Q: The target is a tetratricopeptide repeat protein from a Flavobacteriales bacterium.

Target sequence: MRKSFLPLLLLLLGACNGKDPASLCEKFYKPYPDMVSDRARTPDNTTFLDAMALYNDGDYAGAVTGLDRAIARDPGNSAMRMYLVSANLGAGDAYKAEMHIDFLENQADKSYRDQVDWYNALCWLCEGDTARADKQAHYIMSKPHTYKREAQALVEALKK

Starting minibinder: MSLEERIEELDQAILRVRQLLAQAYQQFIDAEGDPEEEARLSAEIDRLEKEYKRLKYARNKVQQALNAAQQ

In silico complex, binder last:
């Protein structure tokens, strides 16, 4: 006697109503593109690149485990932080993703400013804080920005 | 305590944990070659990251309550 698929299926159906924050989180999340796996492998970057292979496979929980190991030895590495933001969101841990957003916001390297703006909005959306996600999307729309079109789409999706 | 005061308290706790994390990361780097100290610091980093997440979650819940009270 298997207790099995019916309760799980019902939970999945409940999560897909299309207007709830969880459904919008799935709709708007896209993994940040891998721009590092083309690097030559060295002893210093092998942990990072191994984690990025998992990331490219869509194994975000595995990627988080590897990236957590890599960042511990290089805590100022903004690229590792940015992939930790993206991987934690992909793994369903928006609060841990937001922790890495907070670190990026407090680092001198501002290379990821536009990504931080947008992925912070995604963190709040995926946390169910649609008020802050909406406010952030409007902020992104108000200026020249890499994610202006995504922010416009999010504002439209939250209007109902 | 007001919901605004609770948010301020949580924001100060979050800042304090982030500072402790930054210190723990530096200590972990400095402990290279000492496996016992590396293991202790790795566990401390894990604990602090979990606390940071817990505080962010708590802050989100207080913020939702504040937003509802202002409707």
């Amino acid at each position: 006697m298997r207790k099995s698929f019916l309760p799980l299926l019902l939970l999945l159906l409940g999560a897909c109503n299309g207007k709830d924050p969880a459904s919008l989180c799935e709709k708007f999340y896209k993994p940040y593109p891998d721009m590092v796996s083309d690097r030559a492998r060295t002893p210093d970057n092998t942990t990072f690149l191994d984690a990025m292979a998992l990331y490219n496979d869509g194994d975000y929980a595995g990627a988080v485990t590897g990236l957590d190991r890599a960042i511990a030895r290089d805590p100022g590495n903004s690229a590792m932080r940015m992939y930790l933001v993206s991987a934690n969101l992909g793994a369903g841990d928006a609060y841990k993703a937001e922790m890495h957003i907070d670190f990026l916001e407090n680092q001198a390297d501002k290379s990821y400013r536009d990504q931080v703006d947008w992925y912070n909005a995604l963190c709040w959306l995926c946390e169910g804080d649609t008020a802050r996600a909406d406010k952030q999307a409007h902020y992104i729309m108000s200026k020249p920005h890499t994610y202006k079109r995504e922010a416009q789409a999010l504002v439209e999706a939250l209007k109902k | 305590m007001s919901l605004e005061e609770r948010i301020e308290e949580l924001d100060q706790a979050i800042l304090r944990v982030r500072q402790l994390l930054a210190q723990a990361y530096q200590q972990f780097i400095d402990a290279e070659g000492d496996p016992e100290e590396e293991a202790r610091l790795s566990a401390e980093i894990d604990r602090l990251e979990k606390e940071y997440k817990r505080l962010k979650y708590a802050r989100n819940k207080v913020q939702q309550a504040l937003n509802a009270a202002q409707q």

A: All structures and binding outcomes here are computed predictions, not measurements.

Q: If the binder's Phe28Tyr/Ile29Met/Glu32Thr/Arg59Lys variant were made, would it be predicted to lose grip on the target?

A: Yes, its predicted grip loosens sharply. In the starting binder, Phe28 and Ile29 on the first helix cover the target's Ala72, Arg73 and Pro75. Glu32 only grazes that patch, and Arg59 sits near the target's like-charged Arg132. The candidate has no reliable placement, so no single swap can be blamed.

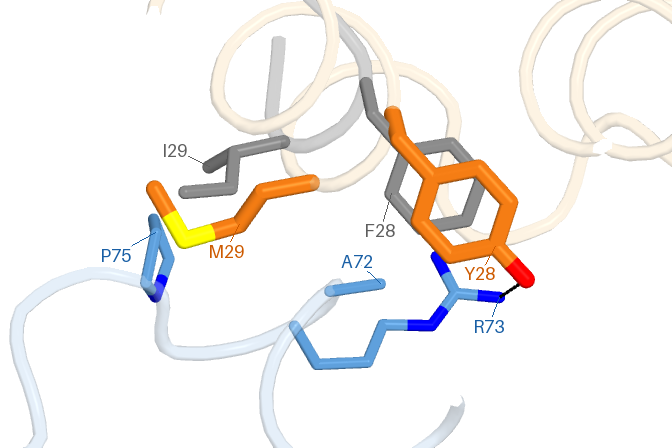
Ile29Met and Phe28Tyr beside target Ala72, Arg73 and Pro75, with old side chains gray, new ones orange and target residues blue. In every panel, a dashed line is a polar contact in that particular model; the text counts only contacts that most of the models share.

Q: Is predicted binding tighter or looser after Tyr52Thr?

A: Much looser. Tyr52, on the binder's second helix, lies against the target's Met99 and Asp102 and hydrogen-bonds to the aspartate. No dependable complex emerges with threonine, which is probably too short to do either job.

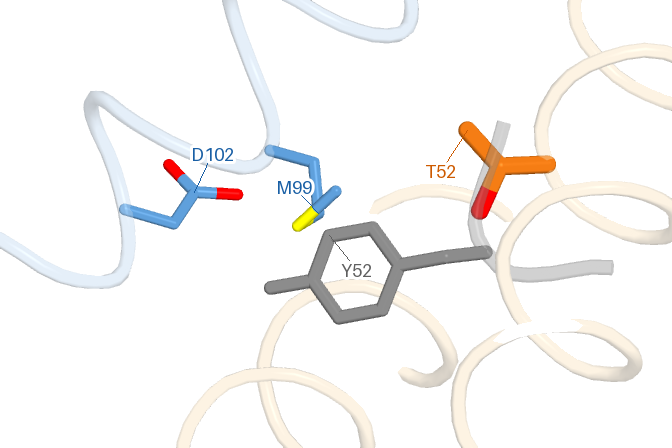
Tyr52Thr with target Met99 and Asp102.

Q: Say what Arg18Ile/Glu38Ser/Tyr57Val/Gln63Lys is expected to do to the interaction.

A: It greatly loosens the modelled interaction. The binder's Arg18 rests on the target's Phe103, Glu38 forms a salt bridge with target Arg73, Tyr57 leans on target Tyr95, and Gln63 is marginal. Serine cannot keep that charge pairing, but the candidate's position is too uncertain to show which loss matters.

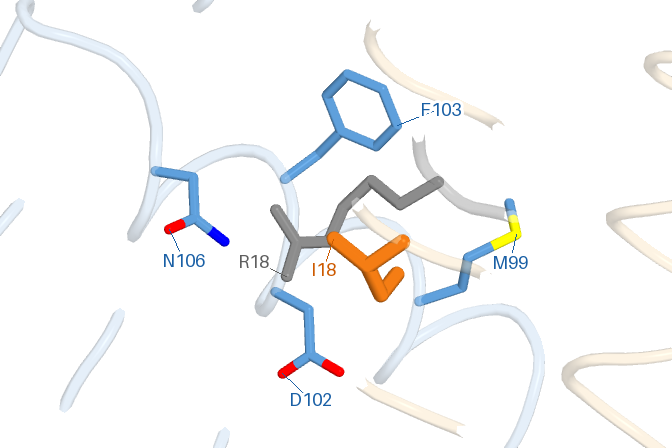
Arg18Ile with target Met99, Asp102, Phe103 and Asn106.

Q: Would Tyr57Glu/Gln64Ile be predicted to bind weaker than the running best, or stronger?

A: Stronger, most likely. Glu57 still lies against the target's Tyr95, so an aromatic ring seems unnecessary there. Where Gln64 only skimmed the target loop around Asp129, isoleucine settles against that residue. The binder's Gln63 also gains contact with target Arg132, and its Asn67 hydrogen-bonds to target Asp129. The end of the second helix may be better seated, though neither swap is tested alone. Both carry forward in the new running best.

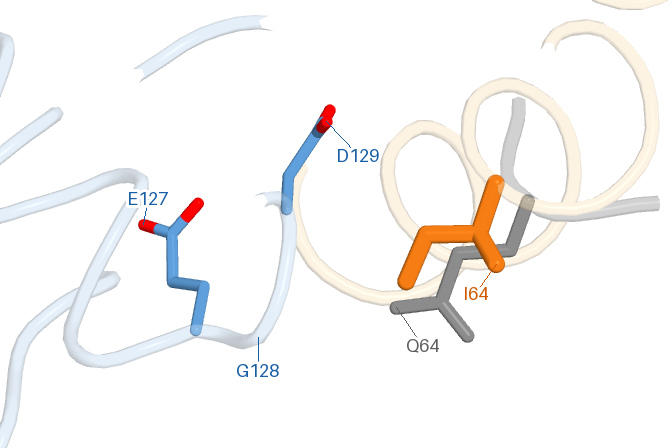
Gln64Ile with target Glu127, Gly128 and Asp129.

Q: What verdict do the predictions give Phe28Met/Ile29Lys/Lys53Ala/Glu57Leu?

A: Very unfavourable; predicted binding goes far down. Met28 keeps the target's Ala72 but loses Arg73, and Lys29 gives up isoleucine's fit against target Arg73 and Pro75. Ala53 drops a salt bridge to target Asp93, while Leu57 still touches target Tyr95. Putting lysine near the target's arginine may hurt, but the causes cannot be separated.

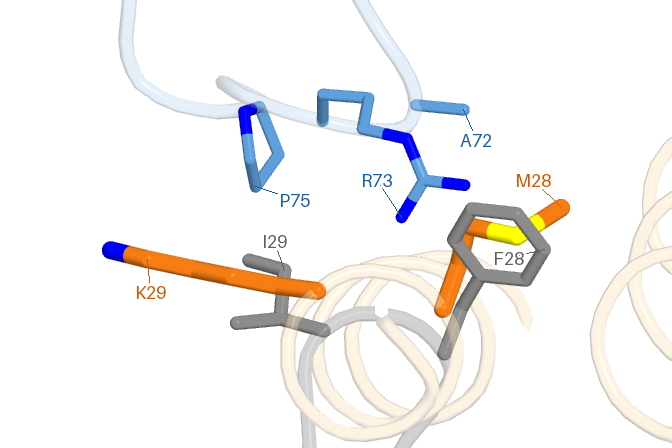
Ile29Lys and Phe28Met with target Ala72, Arg73 and Pro75.

Q: Is Tyr52Phe expected to improve binding, or is it a liability?

A: It is a serious predicted liability. The ring still meets the target's Met99 and Asp102, and now Glu98, but without the hydroxyl it cannot hydrogen-bond to Asp102. Farther away, the binder's Ile64 leaves target Asp129. Since threonine also fares badly, this site seems to need a hydroxyl held out at a ring's length.

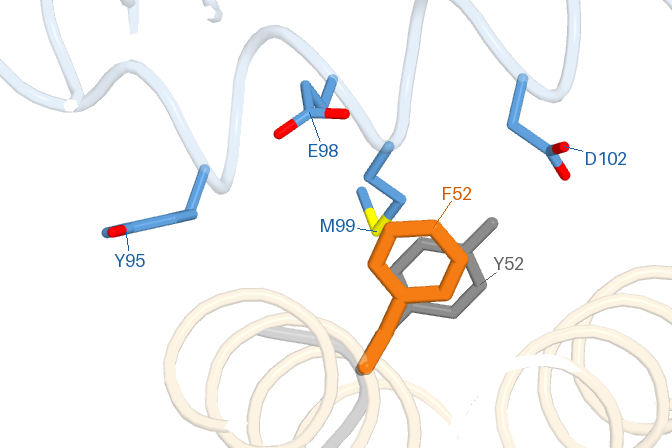
Tyr52Phe with target Tyr95, Glu98, Met99 and Asp102.

Q: Would an Arg18Lys/Phe28Val variant lose grip in the model?

A: Yes, its predicted grip slackens severely, leaving no trustworthy pose. Lysine keeps arginine's charge but lacks the flat end group that may suit the target's Phe103. Valine has far less reach than the ring covering target Ala72 and Arg73. Either could contribute.

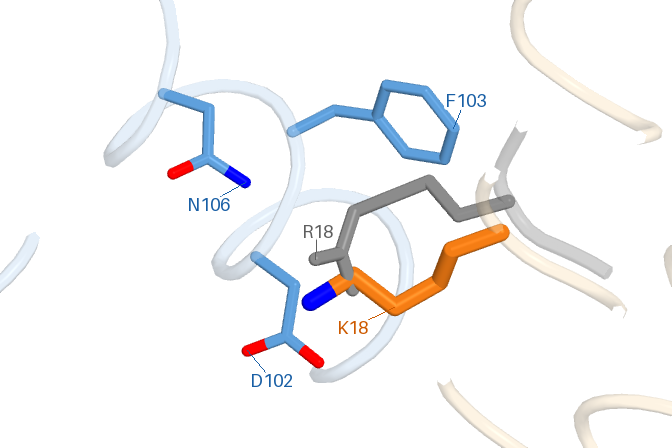
Arg18Lys with target Asp102, Phe103 and Asn106.

Q: Tighter or looser predicted binding after Glu32Gln/Tyr52Phe/Lys53Met/Glu57Arg?

A: Far looser, with no clear docking position. Phe52 again lacks the hydroxyl for the target's Asp102, which may be explanation enough. Met53 also removes the charge paired with target Asp93, and Arg57 reverses the charge beside target Tyr95. Their effects, and that of the peripheral Gln32, stay hidden.

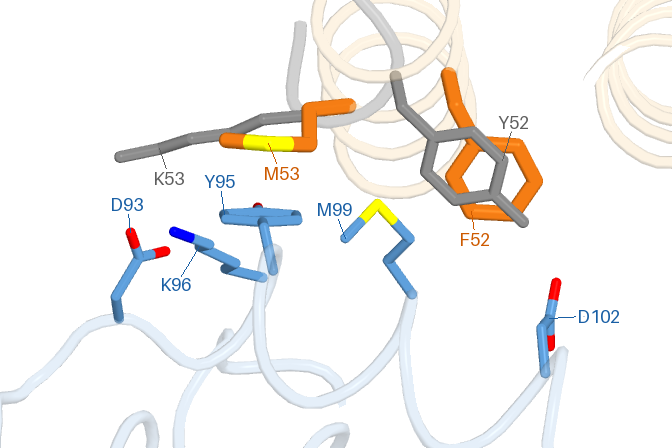
Tyr52Phe and Lys53Met with target Asp93, Tyr95, Lys96, Met99 and Asp102.

Q: What does Arg18Met/Glu32Ala/Lys53Arg/Ile64Val do to the modelled interaction?

A: It loosens the predicted interaction considerably. Met18 touches the target's Asp102 and Phe103, Arg53 preserves the salt bridge to target Asp93, and position 32 stays marginal. The shorter Val64 loses target Asp129, and the binder's Tyr52 shifts, gaining hydrogen bonds to the target backbone but resting less on Asp102. These modest changes do not clearly explain so large a drop.

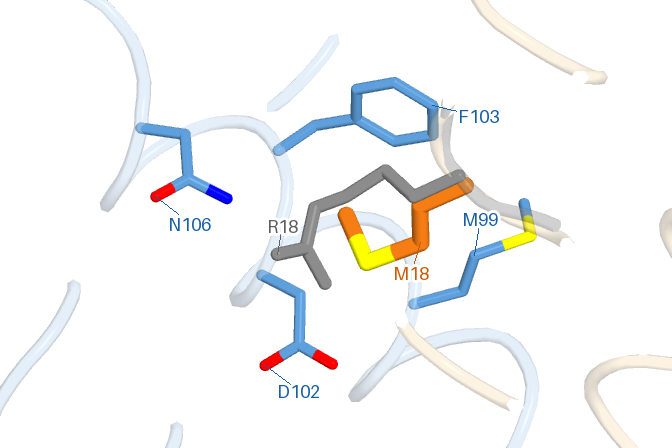
Arg18Met with target Met99, Asp102, Phe103 and Asn106.

Q: Should Arg18Gln/Glu38Thr/Glu57Ala/Asn67Leu bind weaker than the running best, or stronger?

A: Much weaker, the model suggests, and it cannot place this candidate with confidence. Thr38 cannot form the salt bridge to the target's Arg73, and Leu67 cannot supply asparagine's hydrogen bond to target Asp129. Gln18 and Ala57 offer less surface to target Phe103 and Tyr95, respectively. The blame may be shared.

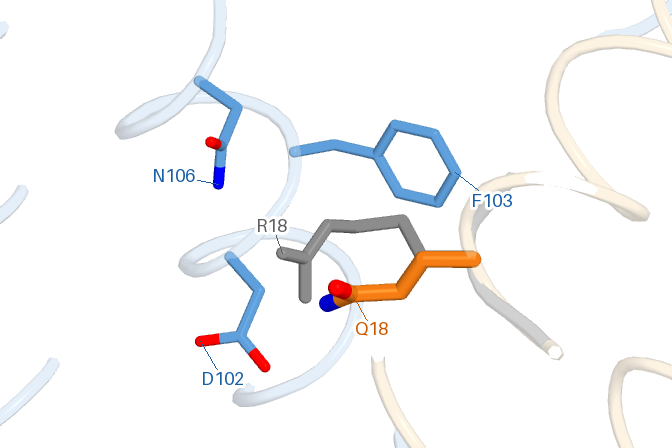
Arg18Gln, overlaid on the earlier design's pose, with target Asp102, Phe103 and Asn106.

Q: What is the verdict on Glu57Gly for predicted binding?

A: Strongly unfavourable; computed binding falls a long way. Glutamate's side chain lies along the target's Tyr95, whereas glycine hardly reaches it. Glycine also tends to destabilise helices, so the cost may come from both lost contact and a floppier second helix.

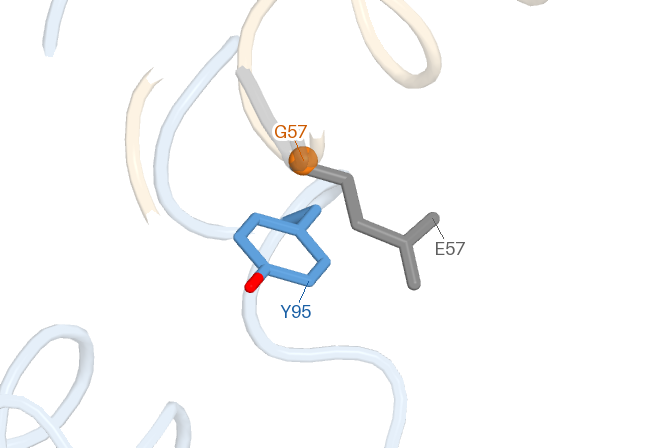
Glu57Gly with target Tyr95.

Q: Does Lys53Thr improve predicted binding, or is it a liability?

A: It improves predicted binding. Lysine's salt bridge to the target's Asp93 disappears, and threonine instead nestles against target Tyr95 and Lys96. A compact, uncharged side chain apparently gains more here than the bridge provides, perhaps partly by removing a positive charge near the target's lysine. Thr53 joins the running best.

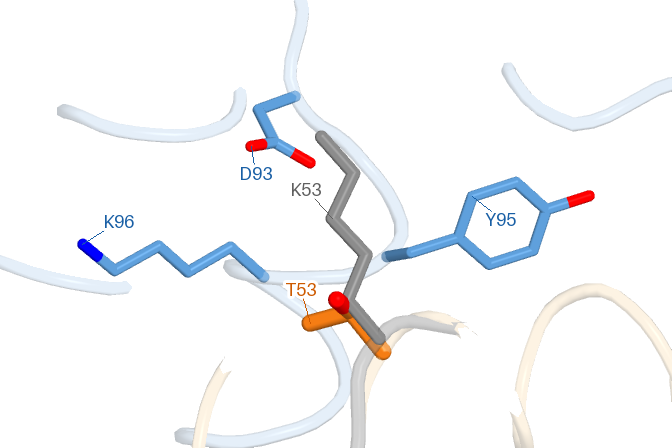
Lys53Thr with target Asp93, Tyr95 and Lys96.

Q: If Leu21Val/Asn60Asp were made, would the binder be expected to lose grip?

A: Yes, its modelled grip loosens a great deal. Val21 still touches the target's Phe103, as leucine does. Asn60 hydrogen-bonds to target Tyr95 and the backbone of target Glu127; aspartate loses these bonds and brings negative charge near the target's Glu127 and Asp129. The binder's Asn67 loses its hydrogen bond too. Repulsion is the likelier cause, although valine is not cleared.

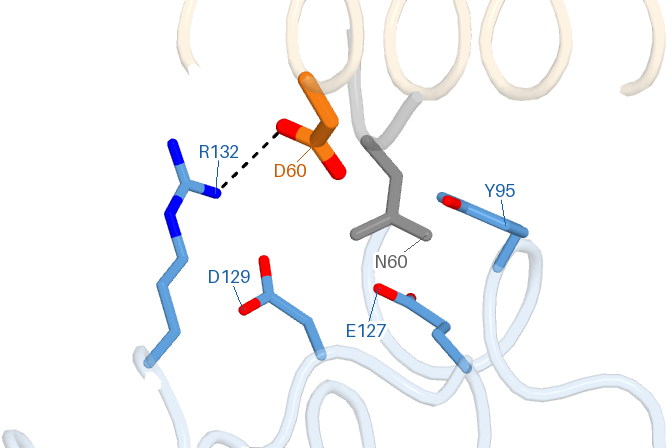
Asn60Asp with target Tyr95, Glu127, Asp129 and Arg132.

Q: Does the model give tighter or looser binding after Arg18Ile?

A: Substantially looser, by prediction. Isoleucine touches the target's Asp102 but loses Phe103, and the binder's Thr53 slips off target Lys96. Being hydrophobic is apparently not enough at position 18; a short, branched side chain seems unable to reach the target's ring.

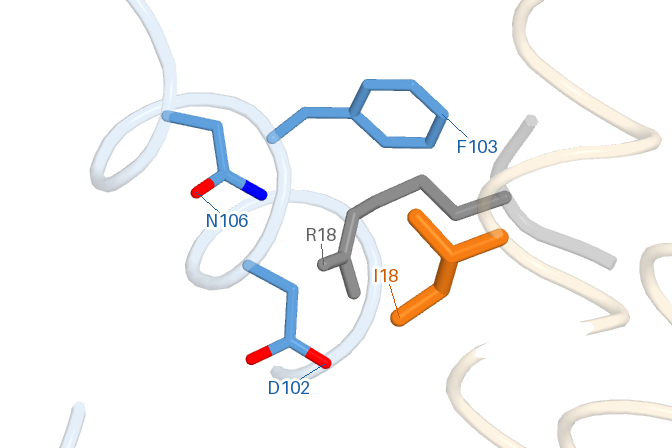
Arg18Ile with target Asp102, Phe103 and Asn106.

Q: Say what Arg18Phe/Ile29Val/Glu49Thr/Asn67Thr does to the predicted interaction.

A: It tightens the modelled interaction. Phe18 spreads across the target's Asp102, Phe103 and Asn106. Thr49 fits against target Lys96 and Met99 and removes a negative charge near target Asp68. Val29 keeps target Pro75, while Thr67 gives up the hydrogen bond to target Asp129. The binder's Tyr25 also gains target Ile71 and Arg81, and its Leu21 moves from target Phe103 to Met99. Broader coverage and less repulsion may both help, but no swap earns sole credit. All four enter the running best.

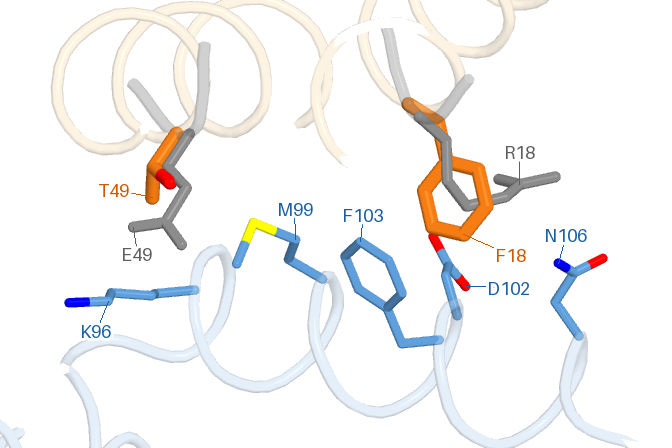
Arg18Phe and Glu49Thr with target Lys96, Met99, Asp102, Phe103 and Asn106.

Q: Would Phe28Tyr/Glu32Trp/Lys56Tyr/Asn60Lys be expected to bind weaker than the running best, or stronger?

A: Far weaker, most likely, with no credible complex predicted. Tyr56 cannot keep lysine's salt bridges to the target's Glu98 and Asp102. Lys60 replaces a compact amide that hydrogen-bonds to target Tyr95, Glu127 and now Arg132. Tyr28 and Trp32 add bulk near target Arg73. Any of these could matter.

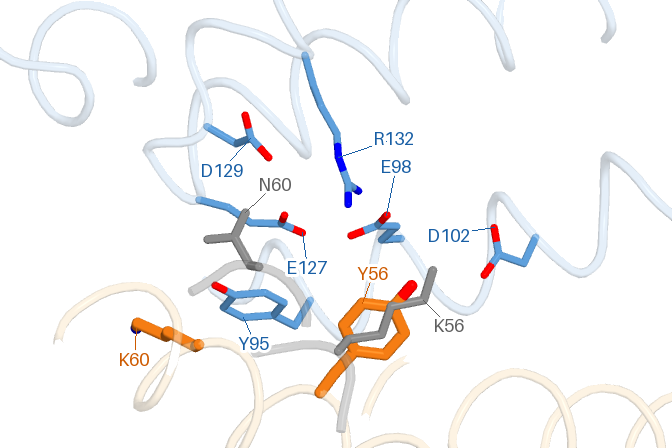
Lys56Tyr and Asn60Lys with target Tyr95, Glu98, Asp102, Glu127, Asp129 and Arg132.

Q: What verdict would you give Tyr25Phe/Tyr52Lys for modelled binding?

A: Highly unfavourable; predicted binding drops steeply and the pose is unresolved. Tyr25 sits among the target's Ile71, Ala72, Pro75, Arg81 and Phe103, and phenylalanine keeps its ring but not its hydroxyl. Lys52 could in principle pair with target Asp102, but lacks the ring that covers target Met99. Given the other losses at position 52, this says little about Phe25 alone.

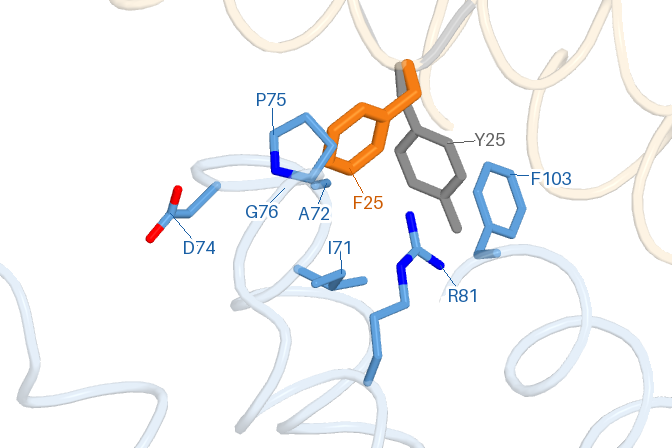
Tyr25Phe, overlaid on the earlier design's pose, with target Ile71, Ala72, Pro75, Arg81 and Phe103.

Q: Is Phe28Leu predicted to improve binding, or is it a liability?

A: Neither; it is about neutral in the model. Leucine keeps the target's Ala72 but loses Arg73, and the binder's Tyr25 loses target Arg81. Those contacts seem dispensable here, so position 28 may not need a ring. The running best keeps phenylalanine.

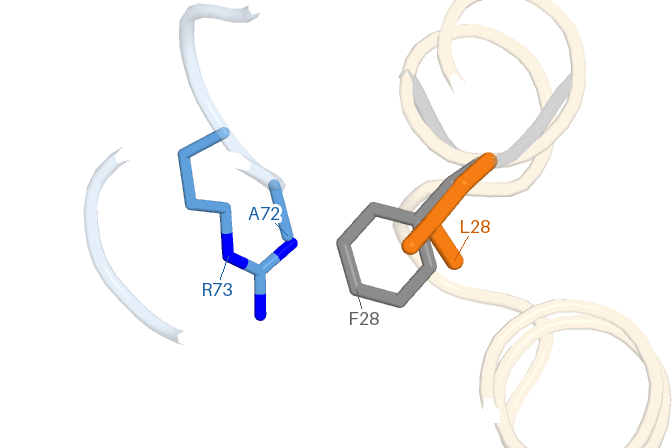
Phe28Leu with target Ala72 and Arg73.

Q: Which design comes out best overall?

A: The one carrying Arg18Phe/Ile29Val/Glu49Thr/Lys53Thr/Tyr57Glu/Gln64Ile/Asn67Thr. It is predicted to bind far better than the start, with a confidently modelled interface.

Final sequence: MSLEERIEELDQAILRVFQLLAQAYQQFVDAEGDPEEEARLSAEIDRLTKEYTRLKEARNKVQIALTAAQQ

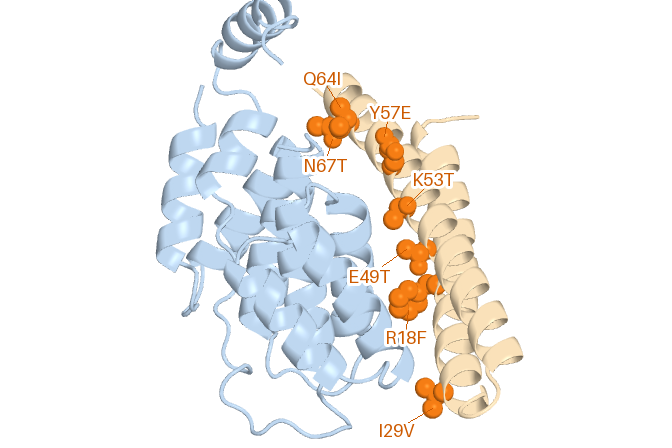
The whole final complex, with the target pale blue, the binder pale orange and side chains that differ from the start as orange spheres.

Q: What does this target want from a binder?

A: On the binder's first helix, the predictions favour broad aromatic or nonpolar surfaces: Phe18 over the target's Phe103, Tyr25 among target Ile71, Ala72 and Pro75, and phenylalanine or leucine at 28 against target Ala72. Leu21 and Val29 fill in alongside.

On the second helix, the clearest preference is Tyr52, with its ring on the target's Met99 and its hydroxyl bonded to target Asp102. Compact threonine suits 53, and perhaps 49, beside target Lys96. Position 57 needs a side chain that reaches target Tyr95, and Ile64 appears useful against target Asp129. The favoured designs also retain Glu38 paired with target Arg73, Lys56 paired with target Glu98 and Asp102, and the neutral, hydrogen-bonding Asn60, though none of these is changed in isolation.

The predictions argue against replacing Tyr52, against isoleucine at 18 and glycine at 57, and, less certainly, against negative charge at 60 beside the target's Glu127 and Asp129.